How does a binder grip a surface made of small hydrophobic side chains and an exposed tyrosine, with acidic residues at its edge? That is the problem posed by this site on a response regulator from Pseudomonadota, and the binder is a nanobody. All structures and binding outcomes here are computed predictions, and none comes from an experiment.

Target sequence: MAIARVLLIEDNAANMDLARYILEAHGFACHEARDGETGVKAARERRPDLVLCDLRLPGIDGFGVLRALRADVAMAGVPIVALTAYAMVGDRDRVLSAGFDGYLAKPLDPQRFAHQVAGFLDVRLPDAGQAPTTPTQS

Starting nanobody: QLQLVESGGGLVQAGGSLRLSCTASGSYYLIGWFRQGPGKEREFVASIFGSSGSTYYVDSVKGRFTISRDNAKNTLYLQMNSLKSEDTAVYYCAAVAVRDDGAELHWGKGTRVTVSS

Predicted complex (target, then binder):
Amino acid sequence: MAIARVLLIEDNAANMDLARYILEAHGFACHEARDGETGVKAARERRPDLVLCDLRLPGIDGFGVLRALRADVAMAGVPIVALTAYAMVGDRDRVLSAGFDGYLAKPLDPQRFAHQVAGFLDVRLPDAGQAPTTPTQS
Amino acid sequence: QLQLVESGGGLVQAGGSLRLSCTASGSYYLIGWFRQGPGKEREFVASIFGSSGSTYYVDSVKGRFTISRDNAKNTLYLQMNSLKSEDTAVYYCAAVAVRDDGAELHWGKGTRVTVSS
């Protein structure tokens, strides 16, 4: 049984596959949406434990997704976390002022990502998949 | 660039066994197996972390599949026992490699497993 269900709203296939793989390897169940409109529908239908939403999406963008989900009373208490390609000065303040519960910078840090997601949920990771000190041999 | 080459797929009767192999040409943080059955989305099967060696399995294969590796050959194995018709799929090796500017996900070309009832 999955430790939590995560909805990933991301239009880039490589970013989607990477995020999903890391989360599934740590015991999360993932659902995918490739645009904002589909993401909003999936969140309402699937009722995930956390939404991880890219800010730049075709159609409605990540801020539009946030607004739609915050207007849904049934989504109250579900963390909505932004994915952003740039952690420029002011980006954090803009994201949090809009009402996101947090943000994660891209490119994702594979050693920290699953723990960062778990930190927005009150869950423990099921294994010793913590950040390694060295990679395996080449 | 990290290269992944799978082998070991084939036709096997239900209840039988197969061993898949994946040879990697470089270092990885995380390596494992995904599969895509006919008309289905690609799904996670099992993984092993590069440094710790910790493993994780999807519930549907626990107790039947074992992931392991030979670090000297930089080769990953999936021992599949008690095979069922629903295990029929193309099995893909996939690895997360760490780079200076983040992580990359690399996929093999896949190896086909057909389980006949």

Residues are numbered sequentially along each chain, not by an antibody scheme. At the start, binder L30, F34, F44, A94, V96 and L105 surround Y21 on a target helix, while binder Y29 reaches the target loop carrying P110 and Q111. Each step edits the reference, meaning the best nanobody so far.

What does L105->Y do? It scores far below the reference. The leucine lies against target D17, L18 and Y21, whereas the tyrosine variant cannot be placed on the target with confidence. A long, rigid ring probably does not fit this stretch of helix.

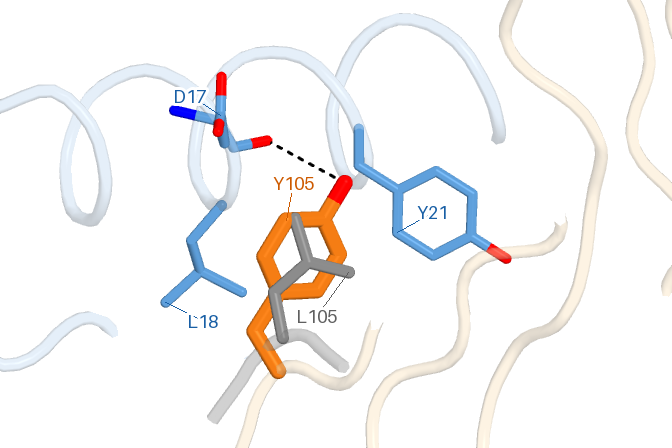
L105->Y beside target D17, L18 and Y21, with the old side chain gray, the new one orange and target residues blue. Dashes in these pictures mark polar contacts in a single prediction; only those that persist from model to model count as bonds in the text.

How does V98->L fare? Predicted binding is improved, and this design becomes the reference. Valine only grazes target P110, but leucine rests on both P110 and Q111, and the binder shifts its pose. The extra carbon seems to provide the reach needed to cover the nonpolar proline ring.

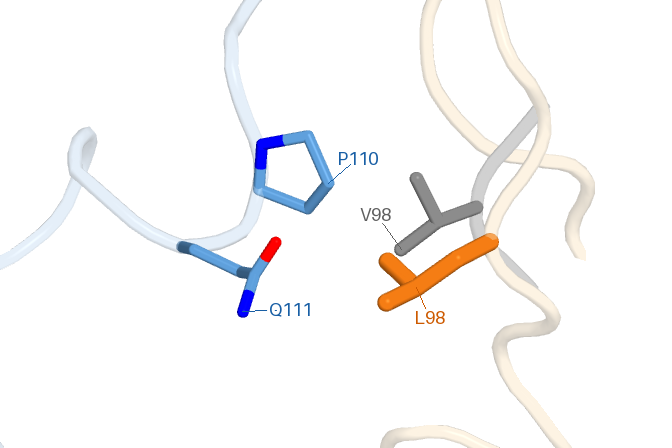
V98->L with target P110 and Q111.

What follows from Y29->W? The variant is expected to be a stronger binder, so the edit is carried forward. Tyrosine's hydrogen bond to the backbone of target P110 is lost, but tryptophan still covers P110 and Q111 and also reaches I22. Elsewhere, binder S54 gains contact with target A128. Bridging helix and loop with a broader ring plausibly outweighs the lost bond.

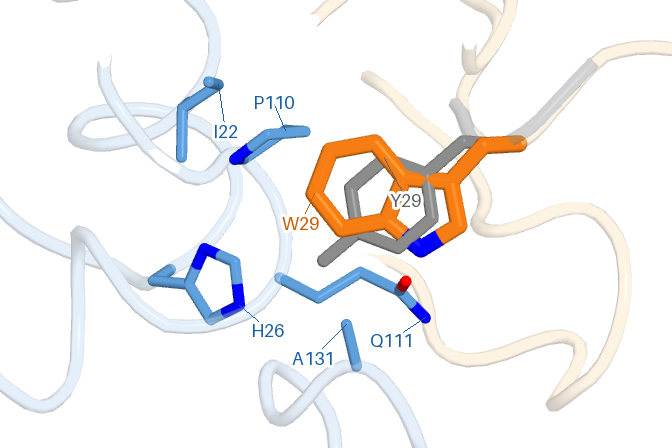
Y29->W among target I22, H26, P110, Q111 and A131.

And W29->D, at the same position? Predicted binding is sharply reduced, and tryptophan stays. Its contacts with target I22, P110 and Q111 give way to a complex with no reliable arrangement. Aspartate is likely too short to span that patch, and its charge is costly to bury there.

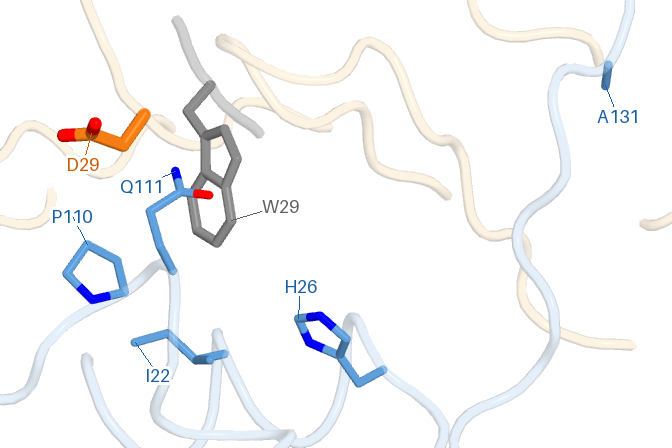
W29->D among target I22, H26, P110, Q111 and A131.

What happens with A94->Y? By the model, this design is much less likely to bind. The alanine touches target Y21 and hydrogen-bonds to it through the backbone; with tyrosine, no dependable pose emerges. Such a close approach suggests there is little room for a ring.

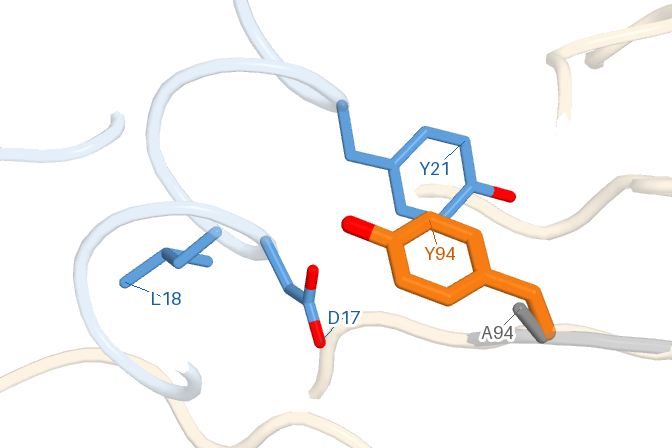
A94->Y laid onto the reference pose, with target D17, L18 and Y21.

How does the pair L30->I + F49->I compare? It scores below the reference and is dropped. Binder position 30 leaves target Y21 and A25 and merely brushes T133, while position 49 keeps target H26 but loses A25 and G129. In the shifted pose, binder I31 and S47 settle on target A25, with S47 hydrogen-bonding to its backbone. However, binder W29 loses target I22, and target Y21 loses its hydrogen bond with binder G32 and its contact with F44. The new contacts apparently do not repay the looser hold on that tyrosine, though neither edit can be blamed alone.

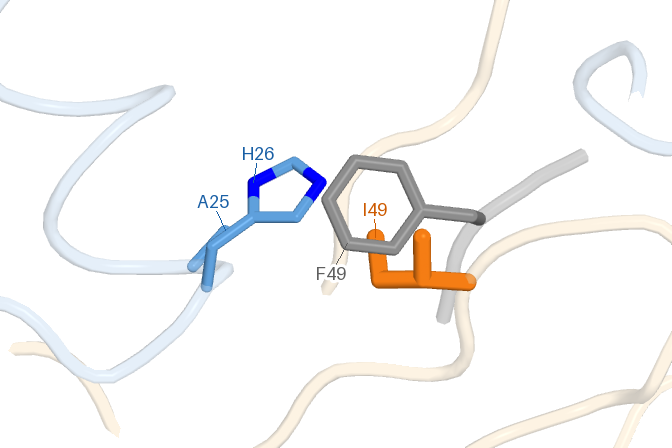
F49->I with target A25 and H26, the old binder laid onto the new pose.

Where does L98->T land? Far below the reference. Leucine's contacts with target P110 and Q111 shrink to a glancing touch on P110. Threonine is shaped like the original valine and is more polar, so it probably lacks both the reach and the greasy surface this spot favors.

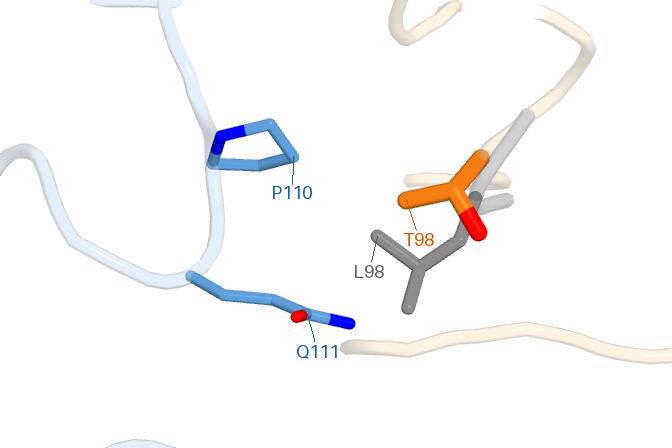
L98->T with target P110 and Q111.

What is the effect of S52->I? The result is expected to be a much weaker binder. Serine has no consistent target partner in the reference, and isoleucine only skims target D127, A128 and G129. Binder L30 gains target I22, while binder S54 loses target A128. A bulky hydrophobe may disturb the fit along this loop, but these modest changes do not explain so large a drop.

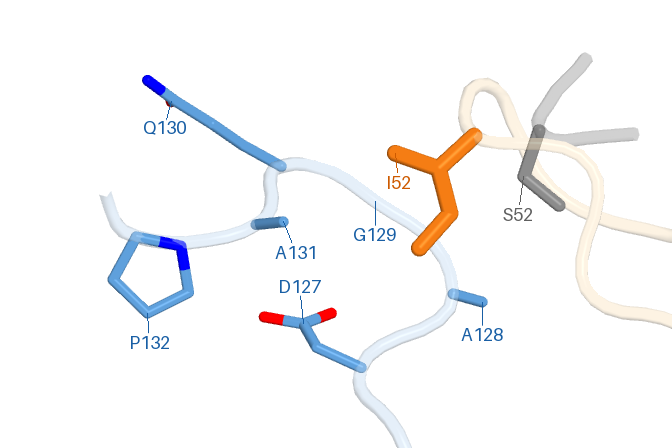
S52->I beside the target stretch from D127 to P132.

What about A94->W? Predicted binding is greatly reduced. Alanine's close fit and backbone bond to target Y21 are replaced by an uncertain placement of the whole binder. As with tyrosine here, crowding is the likely cause.

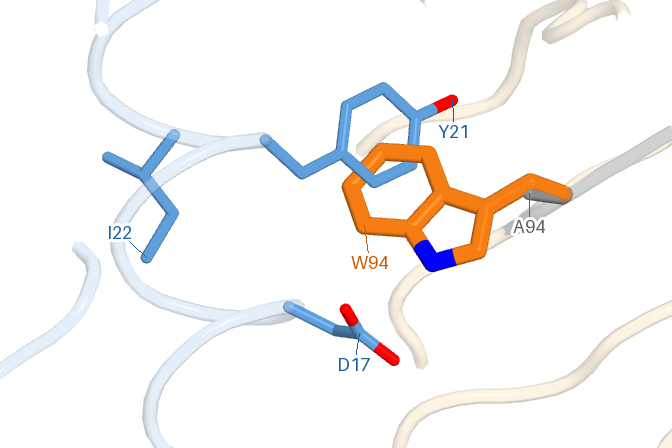
A94->W laid onto the reference pose, with target D17, Y21 and I22.

What comes of G32->A? It scores far below the reference. Glycine's backbone hydrogen-bonds to target Y21, and the alanine variant finds no convincing pose. Even a methyl group may obstruct the target ring, or the backbone may need glycine's flexibility.

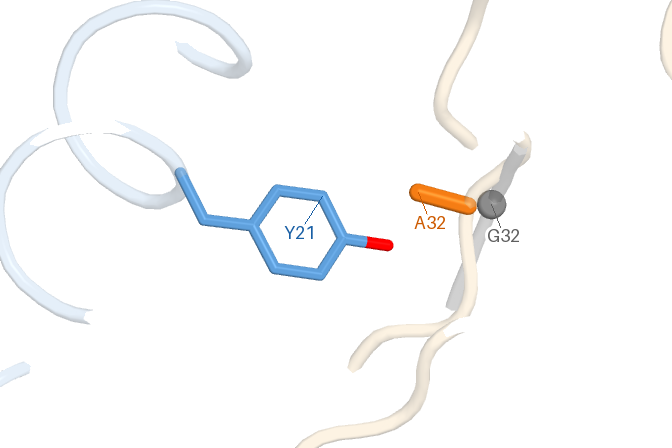
G32->A laid onto the reference pose, with target Y21.

How does I31->Y + S47->W turn out? The model makes binding much less likely. In the reference, both residues lightly touch target Y21, and S47 also grazes target A25. With two large aromatics, the complex is no longer predicted with confidence. Light contact need not mean spare room, although this step cannot show which edit is responsible.

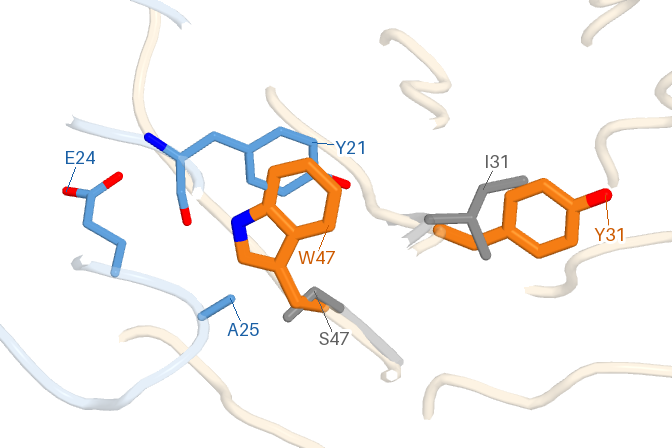
I31->Y + S47->W laid onto the reference pose, with target Y21, E24 and A25.

What does Y56->E + D101->R bring? A large reduction in predicted binding. Beforehand, binder Y56 lies against target G27, and binder D101 just reaches target P107. Afterwards there is no trustworthy pose to inspect. Losing a flat ring against glycine could matter, as could either new charge, but the effects are not separated.

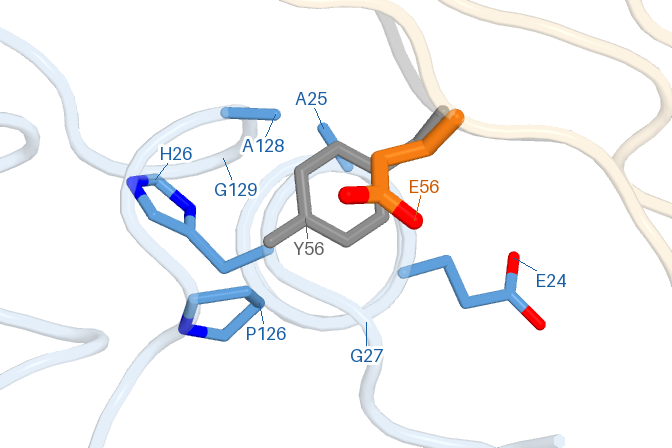
Y56->E laid onto the reference pose, near target E24 to G27, P126, A128 and G129.

And S51->F + L98->H? This pair also scores far below the reference. Binder S51 has only a marginal contact with target P132, while L98 covers target P110 and Q111; the variant's placement is unresolved. Polar histidine may be a poor substitute for leucine, or phenylalanine may crowd its surroundings.

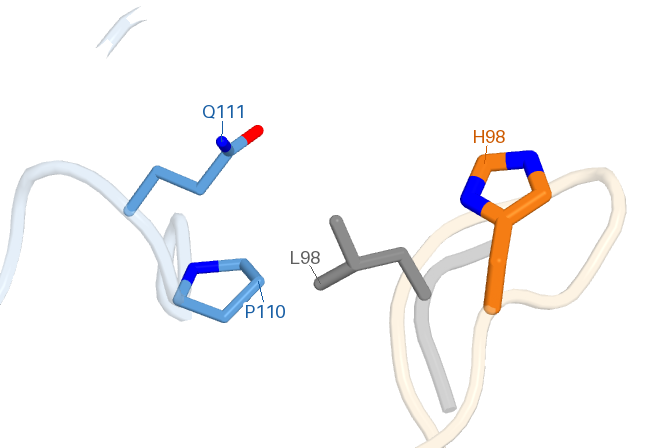
L98->H laid onto the reference pose, with target P110 and Q111.

How does L98->Y perform? It is expected to be a far weaker binder. Tyrosine still contacts target P110 and Q111, though binder S54 loses target A128. The contacts alone hardly account for the drop. Taken with valine and threonine, the result suggests that leucine's particular size and aliphatic shape matter, beyond simply reaching the loop.

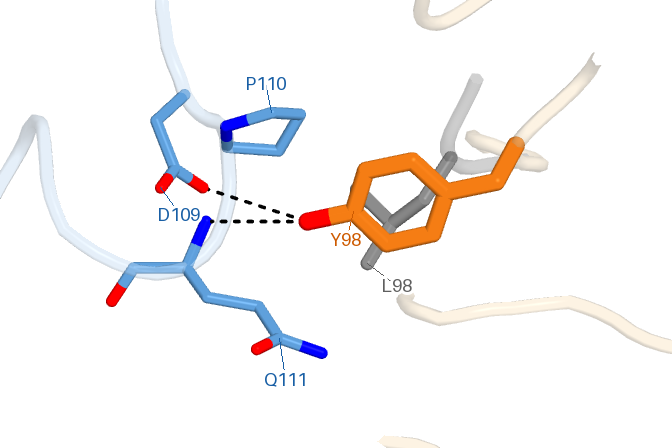
L98->Y with target D109, P110 and Q111, the old binder laid onto the new pose.

What results from S54->W + Y56->D? Binding is much less likely, by the model. The reference sets binder S54 against target A128 and binder Y56 against target G27, while the variant has no well-defined pose. Both steps that make position 56 acidic fare badly, perhaps because target E24 is nearby, but each includes another edit that could be the cause.

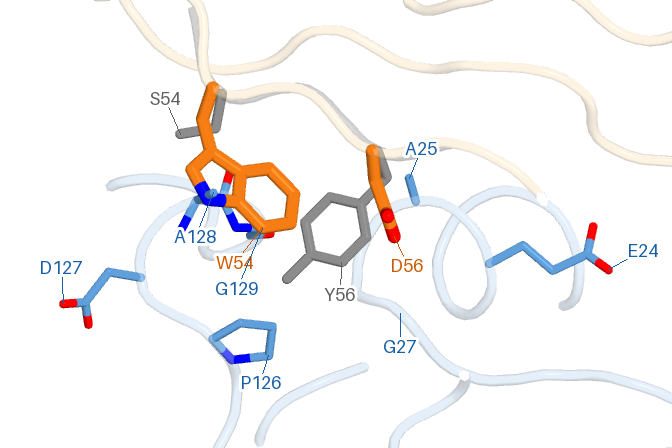
S54->W + Y56->D laid onto the reference pose, near target E24, A25, G27 and P126 to G129.

What happens with G50->A + V96->I? Predicted binding is improved, and both edits enter the reference. Position 50 makes no consistent target contact before or after. Isoleucine at 96 retains valine's contacts with target L18 and Y21 and adds I22. Fuller packing against the helix is a plausible reason, but alanine could also help by stiffening its loop, and neither edit is tested alone.

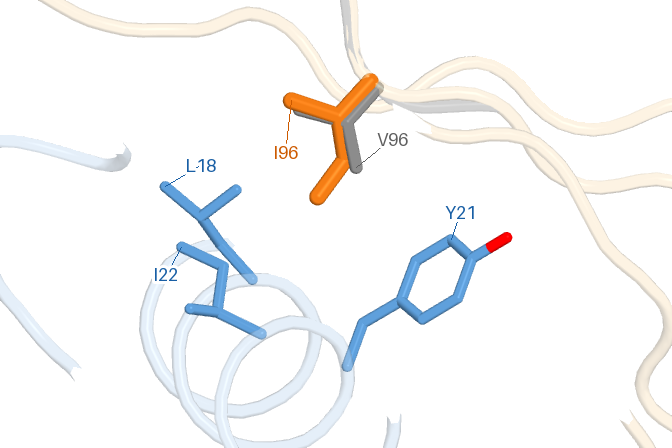
V96->I with target L18, Y21 and I22.

The best design overall carries Y29->W + G50->A + V96->I + V98->L and scores far above the starting nanobody.

Final sequence: QLQLVESGGGLVQAGGSLRLSCTASGSYWLIGWFRQGPGKEREFVASIFASSGSTYYVDSVKGRFTISRDNAKNTLYLQMNSLKSEDTAVYYCAAIALRDDGAELHWGKGTRVTVSS

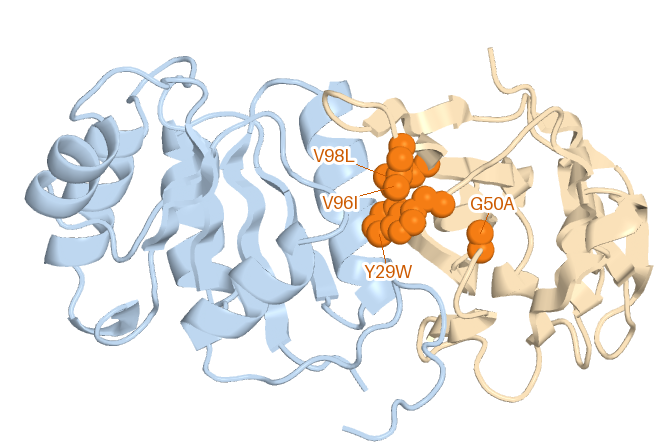
The whole final complex, with the target pale blue, the binder pale orange and side chains that differ from the start as orange spheres.

What, then, does this target want from a binder? The predictions favor a snug hydrophobic pocket around target Y21. In the confidently modelled final complex, binder L30, F34, F44, I96 and L105 line that pocket, while G32 and A94 hydrogen-bond to the tyrosine through their backbones. Glycine at 32, alanine at 94 and leucine at 105 are each preferred to the larger replacements tried.

Beside the pocket, the predictions favor nonpolar side chains that reach target I22, P110 and Q111: tryptophan at binder position 29, leucine at 98, and isoleucine at 96 as tested alongside alanine at 50. Binder F49, S52, S54 and Y56 extend the interface over target A25 to G27, A128 and G129.

They disfavor added bulk at binder positions 32, 94 and 105, aspartate at 29, isoleucine at 52, and shorter or aromatic substitutes for leucine at 98. On the weaker evidence of paired edits, they also discourage acids at 56, large rings at 31 and 47, and isoleucines at 30 and 49.